# Refining a minibinder against a HutD/Ves family protein

A tryptophan lies on one of the strands of this binding site, in the company of methionines, leucines and several arginines. The site belongs to a HutD/Ves family protein from Pinirhizobacter, and the binder is a 63-residue miniprotein that faces it with two helices.

Target sequence: MIFAAPRHLNELESIPWSNGGGSTTEVATDATPWNWRLSVADIRVEGPFSNFQGVRREFTVLDAPVILAFDEREVEARRLEVVRFDGGTPPHCRLPENPTRAVNLMLRGDTEGMLVARPLAGSMMLPGGFGWIVLCITGQTTVQRGADIFSLEAGMFMQLASEGERALLEGAGEVVLARL

Starting binder: MSEDEFLDKLLKEMLKYIKENFGEDGERKFLSLVIDVVSADKSPEEIEKDIFELLLKFEKENN

This is the structural model for those sequences.
Amino acid sequence: MIFAAPRHLNELESIPWSNGGGSTTEVATDATPWNWRLSVADIRVEGPFSNFQGVRREFTVLDAPVILAFDEREVEARRLEVVRFDGGTPPHCRLPENPTRAVNLMLRGDTEGMLVARPLAGSMMLPGGFGWIVLCITGQTTVQRGADIFSLEAGMFMQLASEGERALLEGAGEVVLARL
Amino acid sequence: MSEDEFLDKLLKEMLKYIKENFGEDGERKFLSLVIDVVSADKSPEEIEKDIFELLLKFEKENN
Repeated sequence: MIFAAPRHLNELESIPWSNGGGSTTEVATDATPWNWRLSVADIRVEGPFSNFQGVRREFTVLDAPVILAFDEREVEARRLEVVRFDGGTPPHCRLPENPTRAVNLMLRGDTEGMLVARPLAGSMMLPGGFGWIVLCITGQTTVQRGADIFSLEAGMFMQLASEGERALLEGAGEVVLARL
Repeated sequence: MSEDEFLDKLLKEMLKYIKENFGEDGERKFLSLVIDVVSADKSPEEIEKDIFELLLKFEKENN
């Protein structure tokens, strides 16, 4: 069984945006150059998202909602609602309430991946045969894979390898999951 | 093959089946249901039964 031990997001390097409007923390990638990339952004100022040609994006905010304005439509991205869009036609982000944080899953070309954000109240199972990244947003959860069991508190994450068996989460709070 | 290995392979094949027949949006819906159905106390056989029942219900409601 292959896994990486839990880490806190604050252990990772945060890279300020050139415009000063926020910062991005890269949580994990598959390679350099990446085919998938998971990141957490601190969004402090309204502005356009960067252009990523050939990249599909899955996006959710962790705190206050944002409005994503595309050429012909607007989408309110509510807390822990996953919004999917083409990275090659990025929106302008408006902050109707407050600064917020967001999770981004970026998928180049045919790379498979899926972002899931949801409450945890008791048990949930993550099917085996996929890679997973588990982010604990609020509360706490244990993550068990086979005989190994780990504890995540809010702000912590861990990565599960694709060749492993199903994982069991037990706890209470809110999680963001990337299936890879 | 152990019961755990069989269950893991079965789940992956069911998700593939759902994606092929109901698209990516169907797979997202089904995955969300699968994630909720399991508890720590269930055996692989109990999980298998629950997931088959879920699959049948999903097909009925989405066809």

Nothing here is measured: the structures are predictions, and every outcome is inferred from them. Each variant is built from and compared with the reference, the best design so far. Substitutions are always in the binder.

1. Changing E to L at position 24 and E to G at position 27 gives a variant that greatly underperforms the starting design in silico. On the binder's second helix, E24 only grazes target R84, while E27 rests against target M114 and forms a salt bridge with R179. The variant has no reliable pose. Glycine removes a contacting side chain and tends to weaken helices, making it the likelier cause.

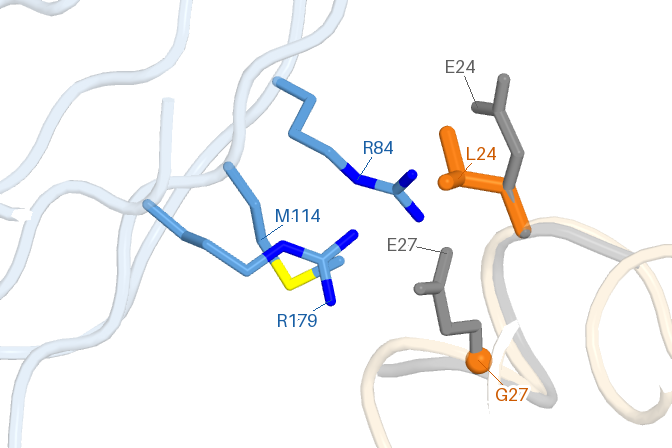
Substitutions to L24 and G27, overlaid on the reference pose near target R84, M114 and R179, with old side chains gray, new ones orange and target residues blue. Only one of the repeated predictions is pictured each time, with dashes for its possible hydrogen bonds; the discussion ignores those that don't recur across predictions.

2. With L to W at position 11 and I to H at position 35, the design underperforms by a wide margin. Binder L11, on the first helix, touches target M125. Binder I35, on the second, lies against target R118 and M124 and shares a backbone hydrogen bond with M125. No dependable complex is predicted, and either the added bulk or the added polarity could be responsible.

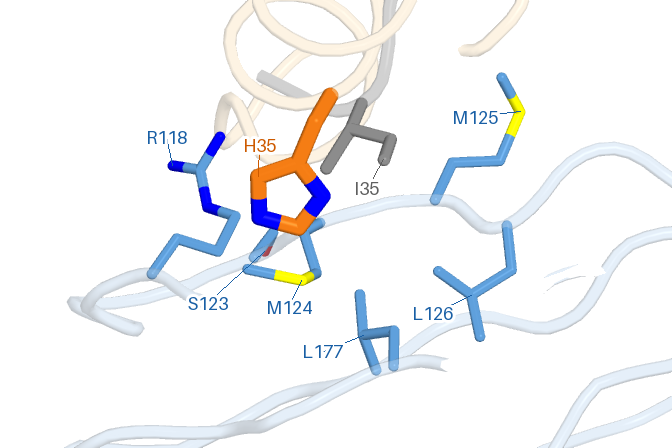
I to H at position 35, overlaid on the reference pose near target R118, M124, M125 and L126.

3. On its own, I to K at position 35 also underperforms severely. The binder can no longer be placed with confidence. Isoleucine offers a nonpolar surface to target M124, and lysine probably suffers from bringing a positive charge to that greasy spot beside target R118.

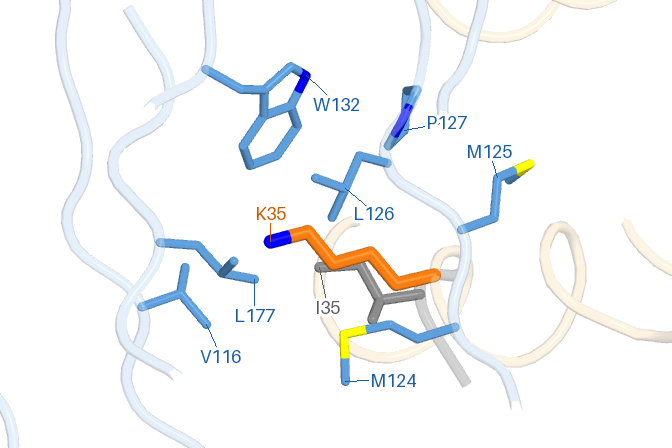
I to K at position 35, overlaid on the reference pose near target V116, M124, L126 and W132.

4. Substituting L to V at position 11 outperforms the reference in silico and is carried forward. The shorter side chain meets target P127 instead of M125. Binder D8 gains contact with target P127 and a hydrogen bond to the G128 backbone, giving up E165 and its bond to the R166 backbone. Binder D4 replaces L7 in leaning on target R166. Valine seems to let the first helix settle differently against the target's loops.

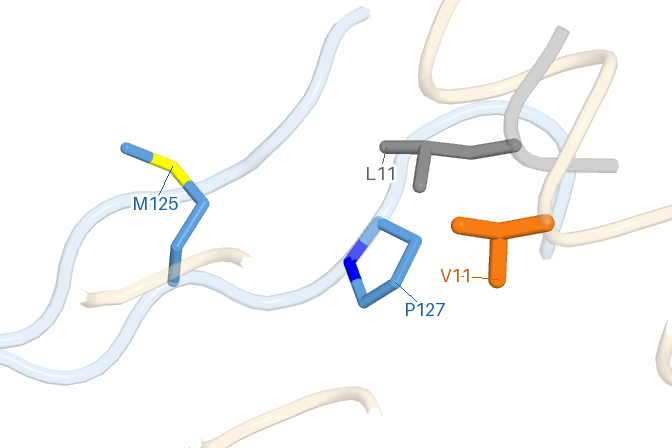
L to V at position 11, with target M125 and P127.

5. The pairing of R to H at position 28 with I to V at position 35 falls far short of the new reference. Binder R28 forms a salt bridge with target E58, hydrogen-bonds to the L115 backbone and touches V82, R84 and M114. Histidine keeps only M114. Binder V35 retains isoleucine's contacts and adds packing and a backbone hydrogen bond with target M125. The losses point toward position 28, although the smaller valine may share the blame.

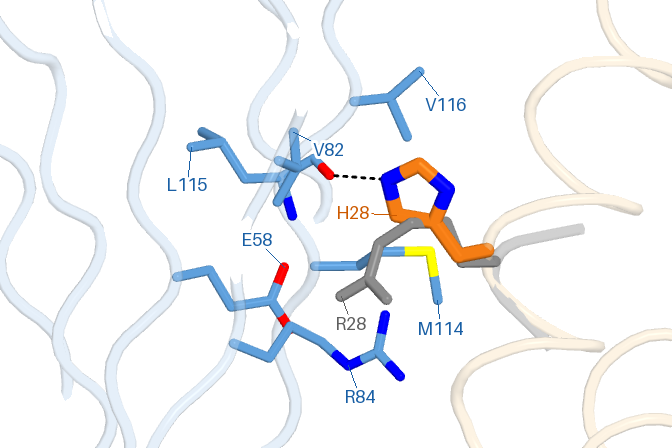
R to H at position 28, with target E58, V82, R84, M114 and L115.

6. E to Y at position 24 performs about as well as the reference and is not kept. In this reference, binder E24 forms salt bridges with target R56 and R84 but sits near the like-charged E58. Tyrosine instead hydrogen-bonds to target E58 and the G113 backbone and lies against R84 and M114. The gains and losses appear to cancel.

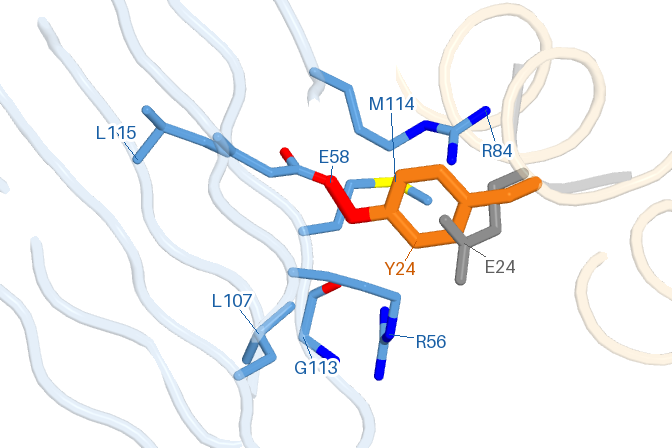
E to Y at position 24, with target R56, E58, R84, G113 and M114.

7. Together, I to F at position 35 and V to L at position 38 outperform the reference in silico, and both are carried forward. Where isoleucine touches target R118 and M124, phenylalanine reaches into a hydrophobic pocket of V116, M124, L126, P127, W132 and L177, with a backbone hydrogen bond to M125. Binder L38 keeps target M125 and adds P127, while binder S39 moves its hydrogen bond from the backbone of target M125 to that of S123. Fuller nonpolar packing is a plausible reason, but neither substitution can be credited separately.

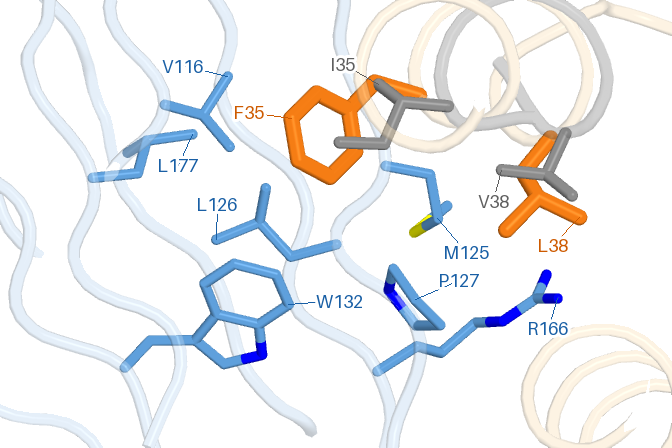
Substitutions to F35 and L38, with target V116, M125, L126, P127, W132 and L177.

8. A variant with E to V at position 27 and S to N at position 39 underperforms heavily. Valine loses target M114 and the salt bridge to R179, which it now only brushes. Asparagine lets go of target S123 and bonds to the M125 backbone instead. Binder L31 also parts from target W132, and binder S32 loses a hydrogen bond to target R118. Either substitution could drive this wider loosening.

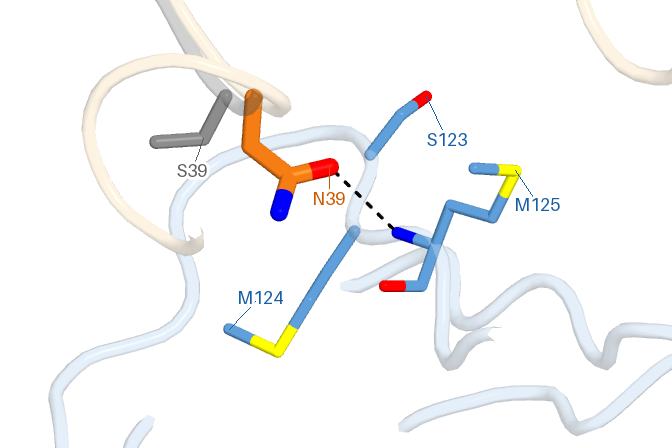
S to N at position 39, with the old binder overlaid on the new pose near target S123, M124 and M125.

9. Taken alone, E to F at position 27 leaves the design far behind the reference. No trustworthy pose emerges. Phenylalanine could in principle lie against target M114, but it cannot replace the salt bridge to R179. The position therefore seems to need the negative charge, to lack room for a ring, or both.

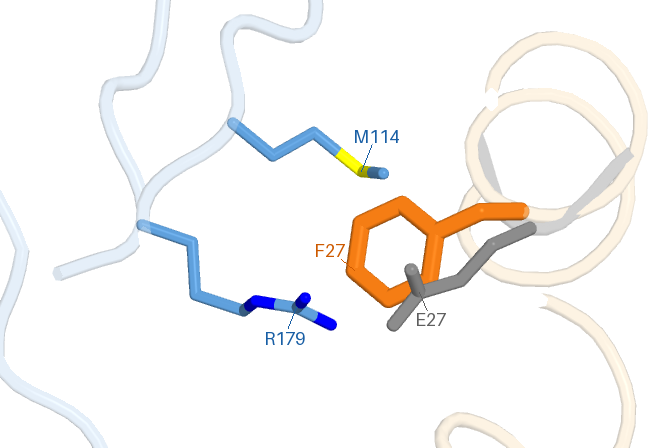
E to F at position 27, overlaid on the reference pose near target M114 and R179.

10. Combining E to S at position 24 with D to E at position 25 makes little difference, so the reference stands. Serine still touches target R84 but forms no salt bridges, while binder E25 preserves aspartate's pairing with R84. Binder R28 loses its links to target E58 and the L115 backbone at no evident cost, which suggests that those bonds alone do not explain variant 5.

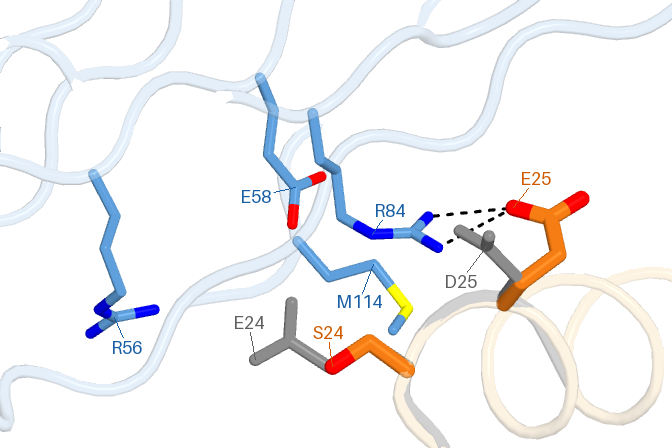
Substitutions to S24 and E25, with target R56, E58, R84 and M114.

11. D to E at position 4 plus E to L at position 24 comes out level with the reference and is set aside. Binder E4 stays against target R166 without the salt bridge, and binder L24 touches target R84 while forfeiting the charge pairs with R56 and R84. These interactions look dispensable. Tolerance of leucine here also strengthens the suspicion that glycine is the problem in variant 1.

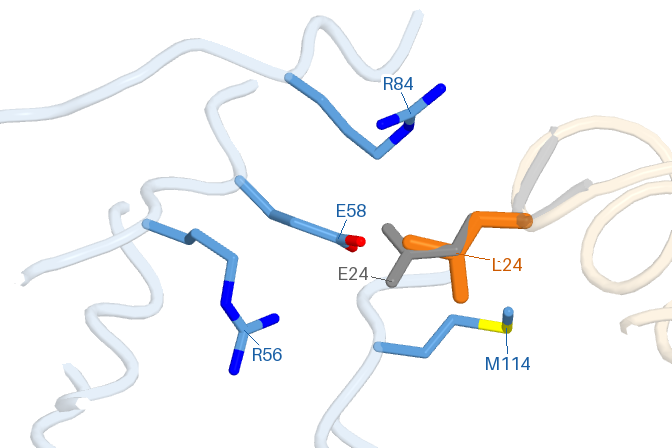
E to L at position 24, with target R56, E58, R84 and M114.

12. After I to V at position 18, computed performance is essentially unchanged, and the reference is retained. Neither side chain makes lasting contact with the target from this spot on the first helix, so trimming a carbon presumably goes unnoticed at the interface.

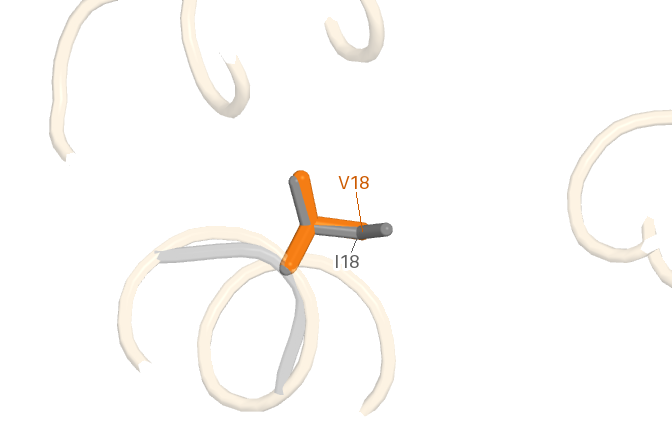
I to V at position 18, with no target residue near enough to be drawn.

13. Replacing F with D at position 35 makes the design underperform drastically. The ring that sits among target V116, L126 and W132 is gone, and the prediction settles on no convincing complex. Aspartate is short and costly to strip of water, so it probably suits this pocket poorly. With lysine also faring badly, neither charge appears welcome.

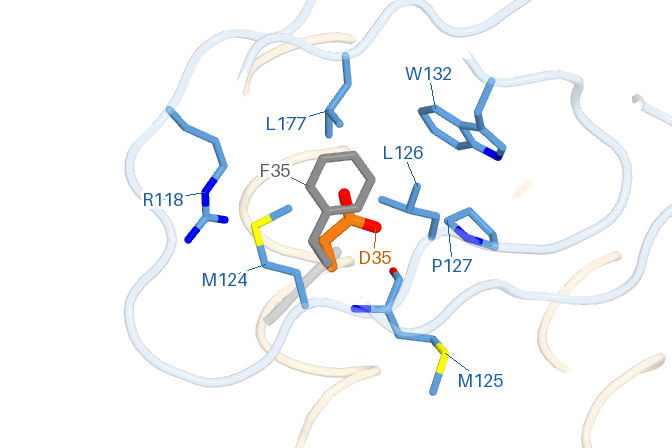
F to D at position 35, overlaid on the reference pose near target R118, M124, L126 and W132.

14. L to I at position 31 roughly matches the reference and is not adopted. Leucine contacts target W132 and R179, whereas isoleucine keeps only W132, and binder F35 slips away from target V116. A similarly sized aliphatic group against the tryptophan seems sufficient.

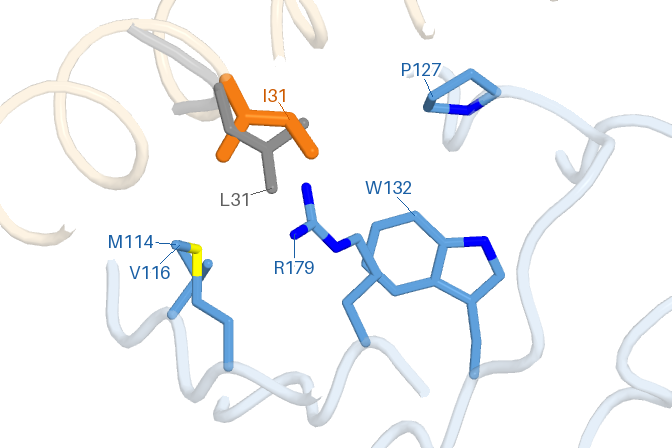
L to I at position 31, with target M114, V116, W132 and R179.

15. Introducing E to Y at position 27 and L to Y at position 31 yields a variant that strongly underperforms. In the reference, these positions engage target M114, W132 and R179, but the variant's placement is too uncertain to read contacts from. Losing the glutamate may be enough, as in variant 9, so this says little about tyrosine at position 31.

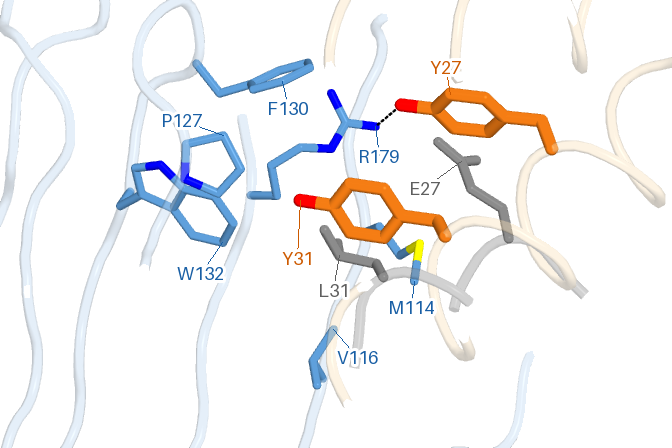
Substitutions to Y27 and Y31, overlaid on the reference pose near target M114, F130, W132 and R179.

16. With E to S at position 27 and D to L at position 36, the design trails the reference by a long way in silico. Binder E27 pairs with target R179 and binder D36 with target R118. Neither replacement carries a charge, and no reliable pose remains. The lost salt bridges are a likely cause, though the share belonging to position 36 is unknown.

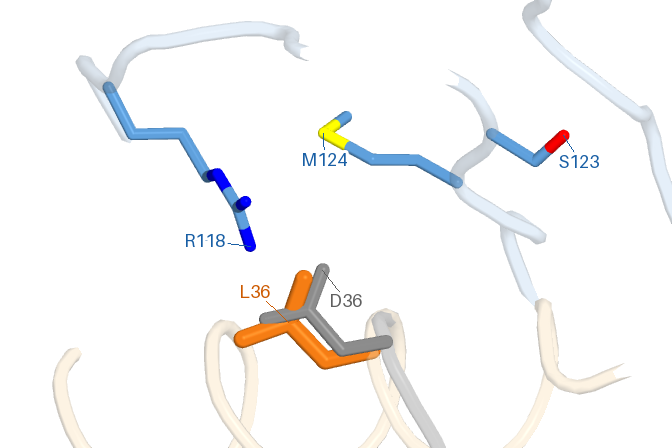
D to L at position 36, overlaid on the reference pose near target R118, S123 and M124.

The best design overall is variant 7, which carries L to V at position 11, I to F at position 35 and V to L at position 38. It far outperforms the starting design in silico, and its interface is predicted with confidence.

Final binder: MSEDEFLDKLVKEMLKYIKENFGEDGERKFLSLVFDVLSADKSPEEIEKDIFELLLKFEKENN

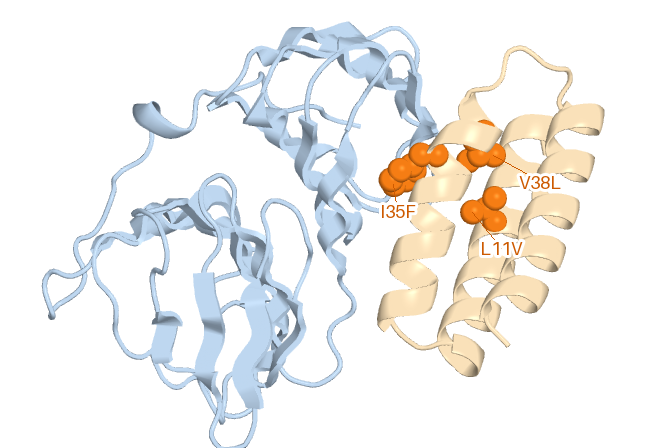
The whole final complex, with the target pale blue, the binder pale orange and the side chains that differ from the start as orange spheres.

Against this target, the predictions favor a hydrophobic center flanked by acidic side chains. The center pairs phenylalanine at binder position 35, in the pocket beside target W132, with leucine at 38, over target M125 and P127. Leucine or isoleucine serves at binder position 31, and the compact valine is preferred to leucine at 11.

Around that center, the best supported choice is glutamate at binder position 27, facing target R179, since every variant that replaces it does far worse. Binder R28, D36 and S39 are prudent to keep, although each is changed only alongside another residue. Position 24 accepts varied side chains, and conservative substitutions at 4, 18 and 25 make little difference. The predictions argue most clearly against putting a charge at position 35 or giving up the glutamate at 27.